Designing a minibinder against GreA

The target is transcription elongation factor GreA from Propionibacterium freudenreichii.

Target sequence: MSDKQTIWMTQDAYTKLQEELDYLKGEGRSLIAKKIGAAKAEGDLSENGGYHAAREEQGQQELRIRQLEQMLQHAEVGEPQGAPDEVTAGSTVTVAYDGDPDDTDVFLLGSREMMGVDKSVDTQVFSPQSPLGAAVLGRSAGDTVEYQAPNGREVSVKIMKVESFAK

Starting minibinder: SRRRRRRERKQRSAFNSAEQTYYYYRPNAPPSLLSTAAWLRFQAVVQNASQLLDEGRPLSASTVRDLRRAKERFREVVRRDRQ

Every structure and binding effect here comes from computation, not from measurement.

1. We begin with Y24Q+R68K. Binder Tyr24, on helix 1, rests against target Gln124, Val125 and Phe126 and hydrogen-bonds to the Val125 backbone. Binder Arg68, on helix 4, forms salt bridges with target Asp100 and Asp103. Following these mutations, the complex shows greatly impaired predicted binding. No reliable pose emerges, perhaps because glutamine cannot replace the ring's broad surface, although lysine's shorter reach may also matter.

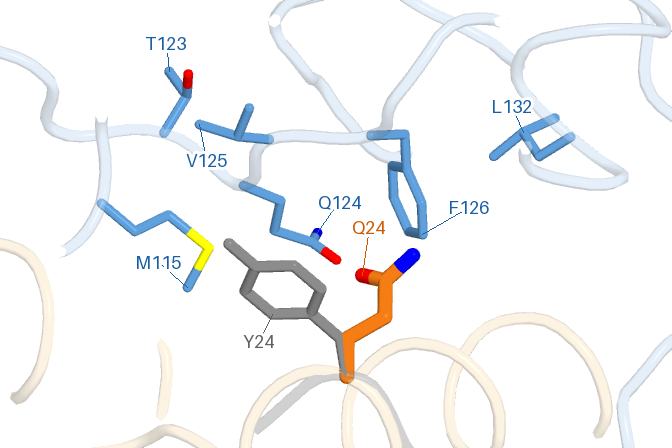
Y24Q overlaid on the parent pose near target Gln124, Val125 and Phe126, with the old side chain gray, the new one orange and target residues blue. Throughout, dashed lines are the polar contacts of just the one model drawn; the description keeps to bonds found in a majority of the models.

2. Next comes Y23F+E55Q. Neither binder Tyr23, on helix 1, nor Glu55, on helix 3, has a lasting target contact. The thing to know about this pair is that it greatly strengthens the predicted interaction. Phe23 settles against target Pro150 and Asn151, binder Asn28 gains a hydrogen bond to target Arg112, and Gln55 stays uninvolved. Losing the hydroxyl plausibly suits the ring to proline's nonpolar surface, though neither mutation is tested alone. Both enter the parent sequence.

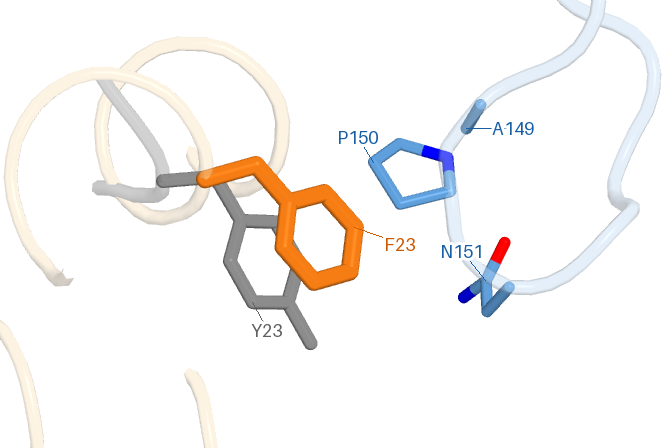
Y23F beside target Ala149, Pro150 and Asn151.

3. Now take K10R+F23Y+L53F+K71R. Binder Lys10 pairs with target Asp102, Phe23 lies on target Pro150 and Asn151, Leu53 grazes target Arg153, and Lys71 holds target Asp105 and the Thr104 backbone. With these mutations, predicted binding comes out much weaker than for the parent sequence. The binder sits differently, with Tyr23 on target Arg112 and Glu113, Phe53 on target Arg112 and Phe126, and both new arginines unpartnered. Preserving charge and ring character is apparently not enough to preserve the pose.

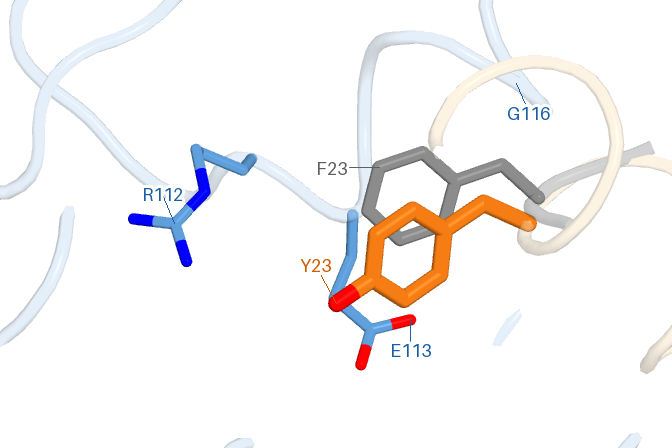
F23Y near target Arg112 and Glu113, with the parent overlaid on the variant's pose.

4. In E19K+Y24H+Y25F+L53F, binder Glu19 starts out hydrogen-bonded to target Asn151. Tyr24 engages target Arg112 and Gln124 through Phe126, Tyr25 leans on target Gln124, and Leu53 skims target Arg153. The prediction classifies this mutant as strongly affinity-reducing. The pose changes, and none of the new residues keeps a contact. Disturbing several neighbors on helix 1 probably removes too much of its support.

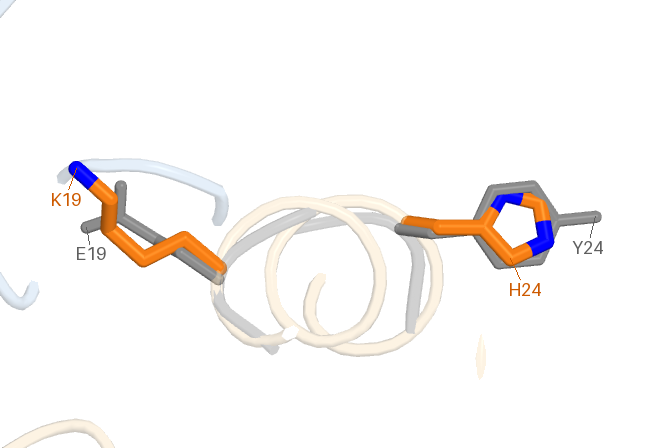
Y24H+E19K, with the parent overlaid on the variant's pose and no target residue near enough to draw.

5. Consider K10R+N16Q+S17A+R82S. Binder Lys10 pairs with target Asp102, Asn16 touches target Val155, Ser17 meets target Tyr97 and Asp103, and Arg82 reaches target Asp122 and the Val121 backbone. Checked in silico, this looks like a major downgrade. The binder cannot be placed with confidence. Positions 16 and 17 may need their small polar side chains, but the other mutations could share the blame.

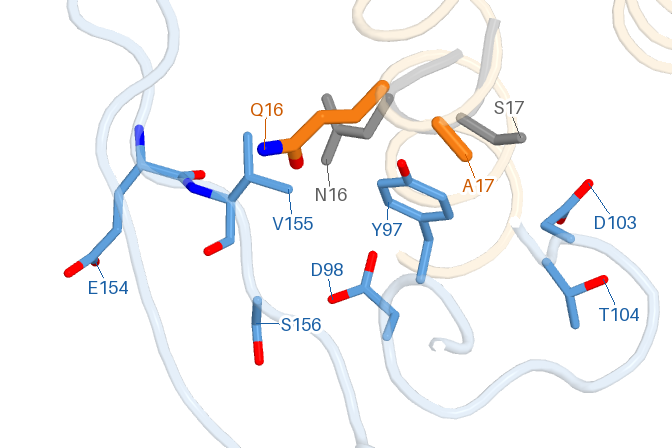
N16Q+S17A overlaid on the parent pose near target Tyr97, Asp103 and Val155.

6. The next trial is K10Q+S17E+F23W+Y25R. On the target, binder Lys10 contacts Asp102, binder Ser17 contacts Tyr97 and Asp103, and the rings at 23 and 25 cover Pro150, Asn151 and Gln124. Following these mutations, modelled binding is severely impaired. There is no dependable pose to inspect, but glutamate beside target Asp103 would invite repulsion, and tryptophan may be too bulky.

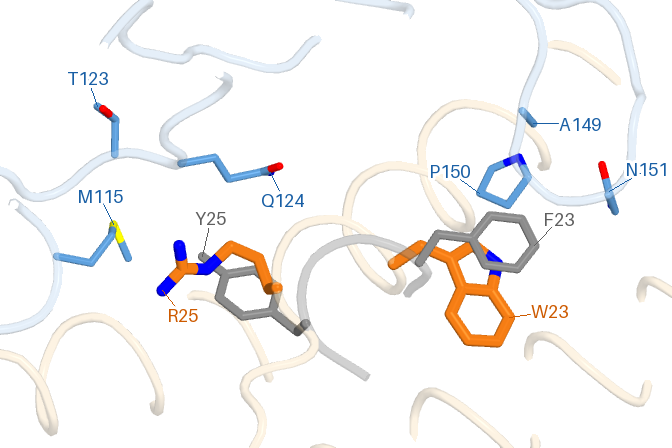
F23W+Y25R overlaid on the parent pose near target Gln124, Pro150 and Asn151.

7. We turn to N16Q+E19Q+P58S+R82S. Binder Asn16 touches target Val155, Glu19 bonds to target Asn151, and Arg82 meets target Val121 and Asp122, while Pro58, in a binder loop, has no regular partner. The thing to know about this set is that it sharply weakens the predicted interaction. The placement is uncertain. N16Q and R82S recur from trial 5, which casts suspicion on both without separating them.

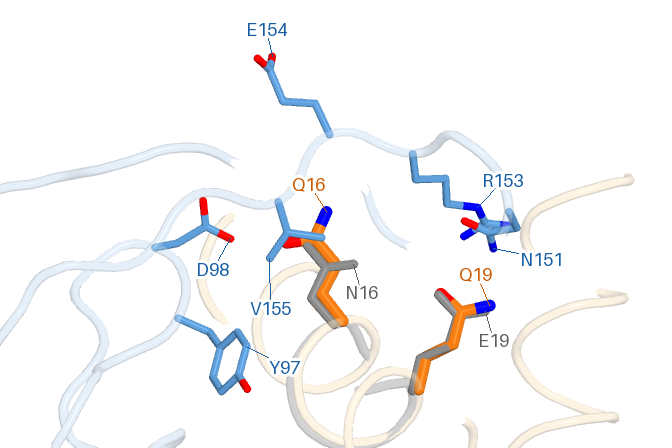
N16Q+E19Q overlaid on the parent pose near target Asn151, Arg153 and Val155.

8. Now consider Q20M+P27E+R75K+R82S. Binder Gln20 lies against target Tyr97 and Tyr147, hydrogen-bonding to the latter, and binder Pro27 has no stable contact. On helix 4, Arg75 pairs with target Asp105 and Arg82 meets target Val121 and Asp122. With these mutations, predicted binding comes out stronger than for the parent sequence. Met20 keeps both tyrosines and adds target Ala149 and Val155, suggesting that a flexible nonpolar chain fills this patch better, though its effect is not isolated. Lys75 retains the salt bridge, Ser82 bonds to target Ser120, and Glu27 stays free. Binder Asn16 and Thr21 gain hydrogen bonds to target Asp98 and Asp105, respectively, while binder Asn28 and Arg68 release target Arg112 and Asp100. All four mutations join the parent sequence.

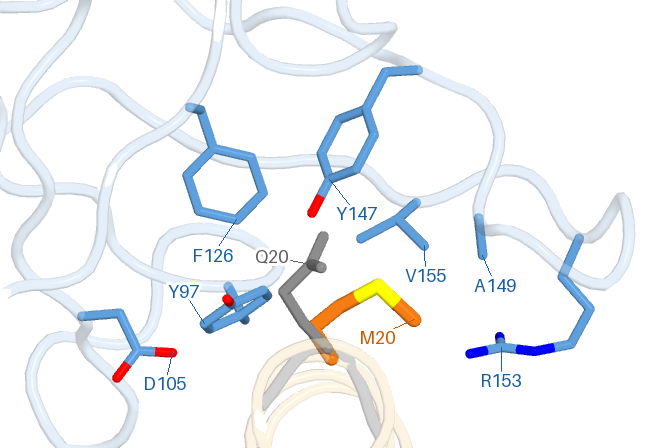
Q20M among target Tyr97, Tyr147, Ala149 and Val155.

9. R12E+E19A+F23I+Y24D runs along helix 1. Binder Arg12 pairs with target Asp98, and Glu19 with target Arg153 and Asn151. Phe23 covers target Pro150 and Asn151, and Tyr24 engages target Arg112 and Gln124 through Phe126. This mutant is computed to be strongly affinity-reducing. No convincing pose remains, plausibly because an acid now faces target Asp98 and both rings are gone.

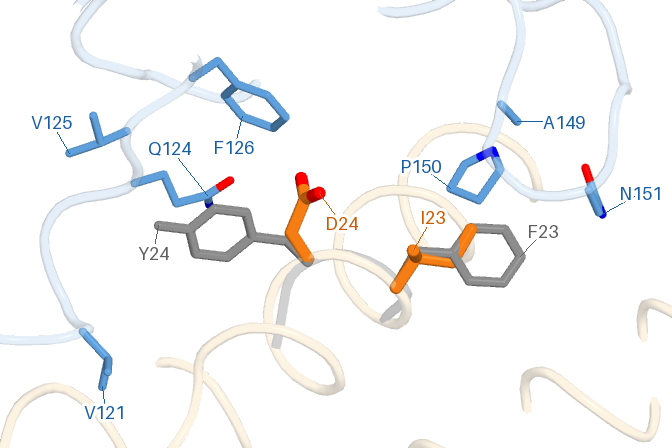
Y24D+F23I overlaid on the parent pose near target Gln124, Phe126 and Pro150.

10. Next is K10R+N16Q+Y24F+K75F. Binder Lys10 and Lys75 pair with target Asp100 and Asp105, respectively. Asn16 fits against target Tyr97 and Val155 and bonds to Asp98 and Arg153, while binder Tyr24 bonds to target Arg112 and the Val125 backbone. In silico, this looks like a steep downgrade. The pose is unresolved, but removing the Tyr24 hydroxyl, removing the Lys75 charge and lengthening Asn16 could each break polar contacts.

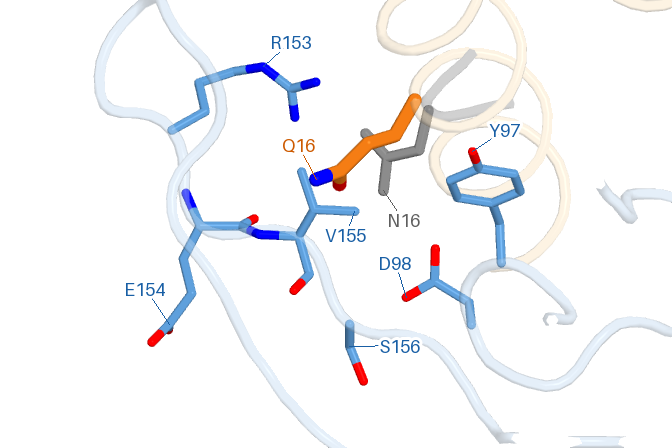
N16Q overlaid on the parent pose near target Tyr97, Asp98, Arg153 and Val155.

11. Q51A+R73N changes binder Gln51 on helix 3 and Arg73 on helix 4, neither of which consistently touches the target. Following these mutations, the complex shows essentially unchanged predicted binding. The new residues also stay off the target, which probably explains the result, although binder Met20 picks up target Pro150. The parent sequence stays as it is.

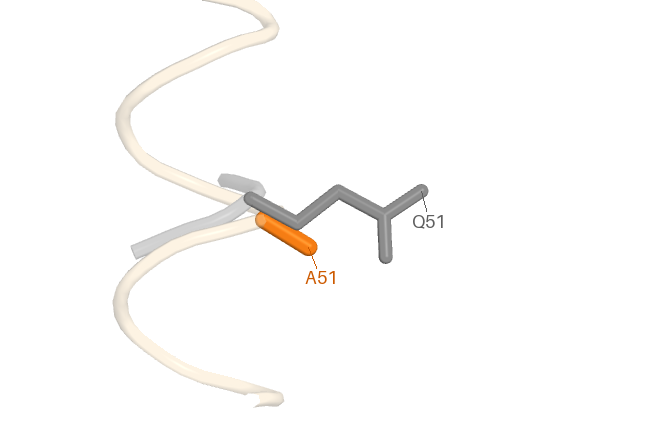
Q51A, with no target residue near enough to draw.

12. Now take N16E+E19K. Binder Asn16 hydrogen-bonds to target Asp98 and Arg153, and binder Glu19 bonds to target Asn151 and pairs with Arg153. The thing to know about these mutations is that they greatly weaken the modelled interaction. No trustworthy pose appears. Charge is a likely reason, since the parent's geometry would put Glu16 near target Asp98 and Lys19 near target Arg153.

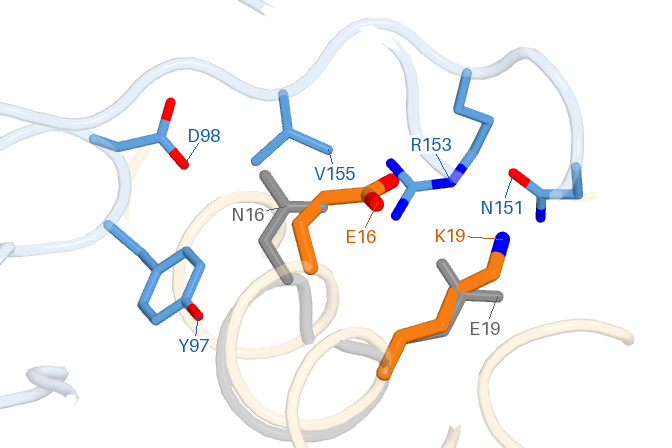
N16E+E19K overlaid on the parent pose near target Asp98, Asn151 and Arg153.

13. F23A+Y24R concerns neighboring binder rings, Phe23 on target Pro150 and Asn151, and Tyr24 on target Arg112 and Gln124 through Phe126. With this pair, predicted binding comes out far weaker than for the parent sequence. The binder finds no clear placement. Presumably alanine is too small to cover the proline, and arginine is unwelcome beside target Arg112.

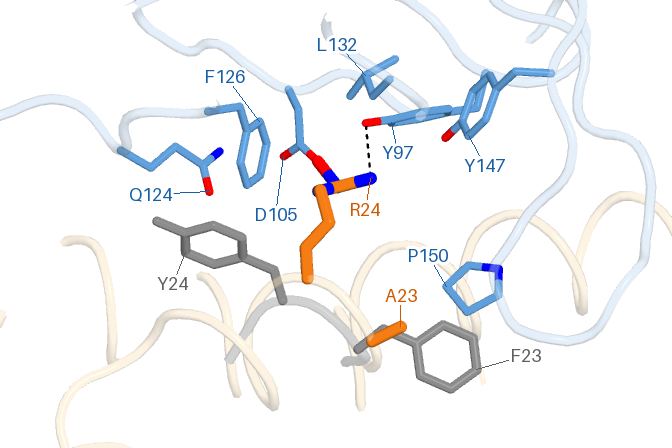
Y24R+F23A with target Gln124, Phe126, Tyr147 and Pro150.

14. We move to R12K+F15N+N28H+R68E. Binder Arg12 and Arg68 pair with target Asp98 and Asp103, respectively, Phe15 lies against target Arg153, and Asn28 brushes target Val121. By prediction, this mutant is strongly affinity-reducing. Without a reliable pose we can only infer why: Glu68 may repel target Asp103, and asparagine offers target Arg153 no ring to rest on.

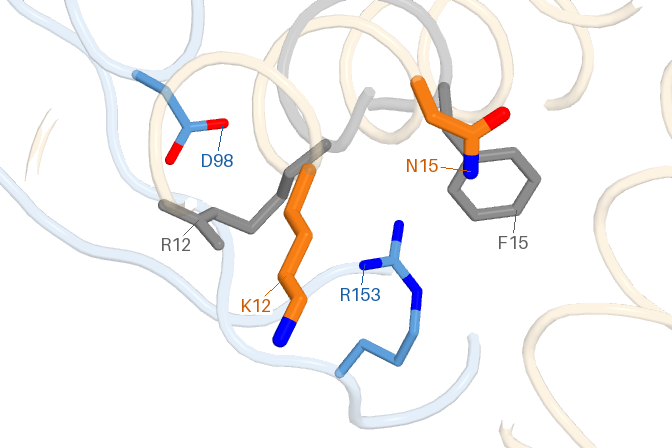
R12K+F15N overlaid on the parent pose near target Asp98 and Arg153.

15. In R12S+L33V+R68M+K75R, binder Arg12, Arg68 and Lys75 start out paired with target Asp98, Asp103 and Asp105, in that order. Leu33, on binder helix 2, just reaches target Val121. Checked computationally, this looks like a large downgrade. No pose is convincing. Arginine at 75 makes its salt bridge in an earlier parent, so the charges lost at 12 and 68 are likelier causes.

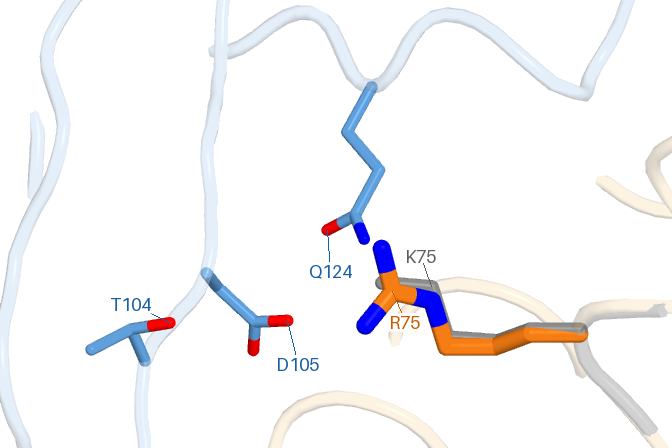
K75R overlaid on the parent pose near target Thr104, Asp105 and Gln124.

16. Consider A14R+E19Y+M20I+S82L. The backbone of binder Ala14 bonds to target Asp103, Glu19 holds target Asn151 and Arg153, and Ser82 bonds to target Ser120. Met20 spans target Tyr97, Tyr147, Ala149 and Val155. Following these mutations, the complex shows impaired predicted binding. Arg14 adds a salt bridge to target Asp103, but Tyr19 and Leu82 trade polar bonds for packing, and Ile20 reaches only the tyrosines. Binder Ser13 and Asn16 also lose hydrogen bonds to target Asp100 and Asp98. These losses, including the reach of the unbranched methionine, seem to outweigh the gain.

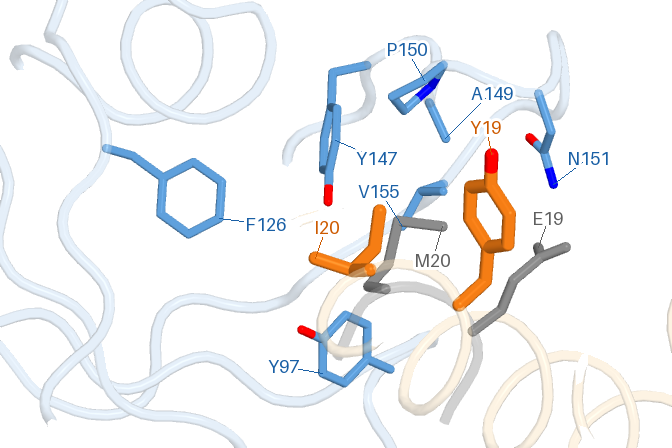
M20I+E19Y near target Tyr97, Tyr147 and Asn151.

17. Next comes K10S+F23M+N28M+K75S. Binder Lys10 and Lys75 pair with target Asp100 and Asp105, Phe23 covers target Pro150 and Asn151, and Asn28 grazes target Val121. The thing to know about this set is that it weakens the predicted interaction severely. The pose shifts, Met23 meets target Phe126, Tyr147 and Pro150, and the other new residues find no partner. Losing the lysines along with the ring may let the binder slide.

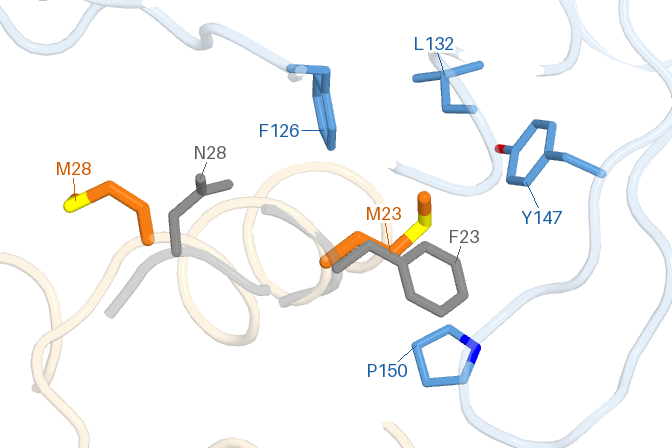
F23M+N28M with target Phe126, Tyr147 and Pro150, the parent overlaid on the variant's pose.

18. Now take K10R+R68D. Binder Lys10 forms a salt bridge with target Asp100, and binder Arg68 with target Asp103. With these mutations, computed binding comes out much weaker than for the parent sequence. The placement is again uncertain. Aspartate probably repels this acidic stretch, although K10R, present only in poorly faring variants, may contribute.

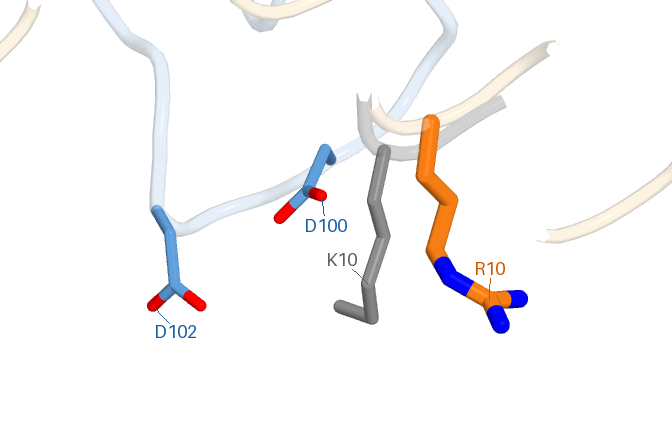
K10R overlaid on the parent pose near target Asp100 and Asp102.

The best design is the parent sequence from trial 8. It carries Q20M+Y23F+P27E+E55Q+R75K+R82S and is predicted to bind far better than the start, with a confidently modelled interface.

Final sequence: SRRRRRRERKQRSAFNSAEMTYFYYRENAPPSLLSTAAWLRFQAVVQNASQLLDQGRPLSASTVRDLRRAKERFKEVVRRDSQ

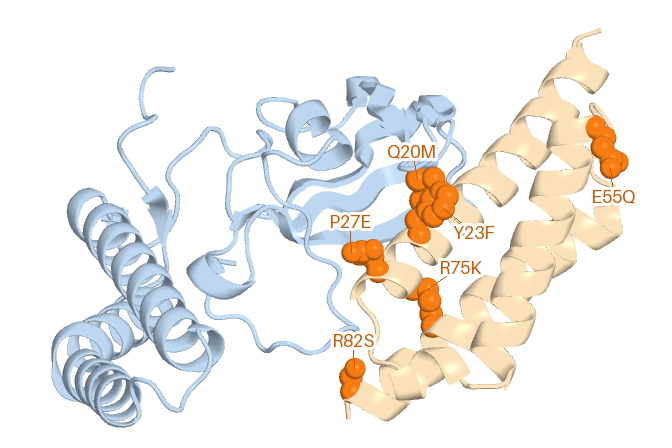
The final complex, with the target pale blue, the binder pale orange and side chains that differ from the start as orange spheres.

So what does GreA want from a binder? Because the mutations come in groups, each preference is an inference. The predictions favor an interface carried by binder helix 1, with a long, flexible nonpolar side chain at 20 against target Tyr97, Tyr147, Ala149 and Val155. They favor phenylalanine at 23 over target Pro150, and tyrosine at 24, which both packs against target Phe126 and makes hydrogen bonds. Binder Ser13, Asn16 and Ser17 remain small and polar beside target Tyr97.

Around that patch, the predictions favor complementary charge. Basic residues at binder positions 10 and 12, and at 68, 71 and 75 on helix 4, meet target Asp98, Asp100, Asp103 and Asp105, while binder Glu19 pairs with target Arg153. They disfavor removing or reversing these charges, lengthening Asn16, placing acids at 16 or 17, and giving up the rings at 23 and 24. Even conservative swaps deserve caution at the interface, whereas binder positions 51 and 73 appear to tolerate change.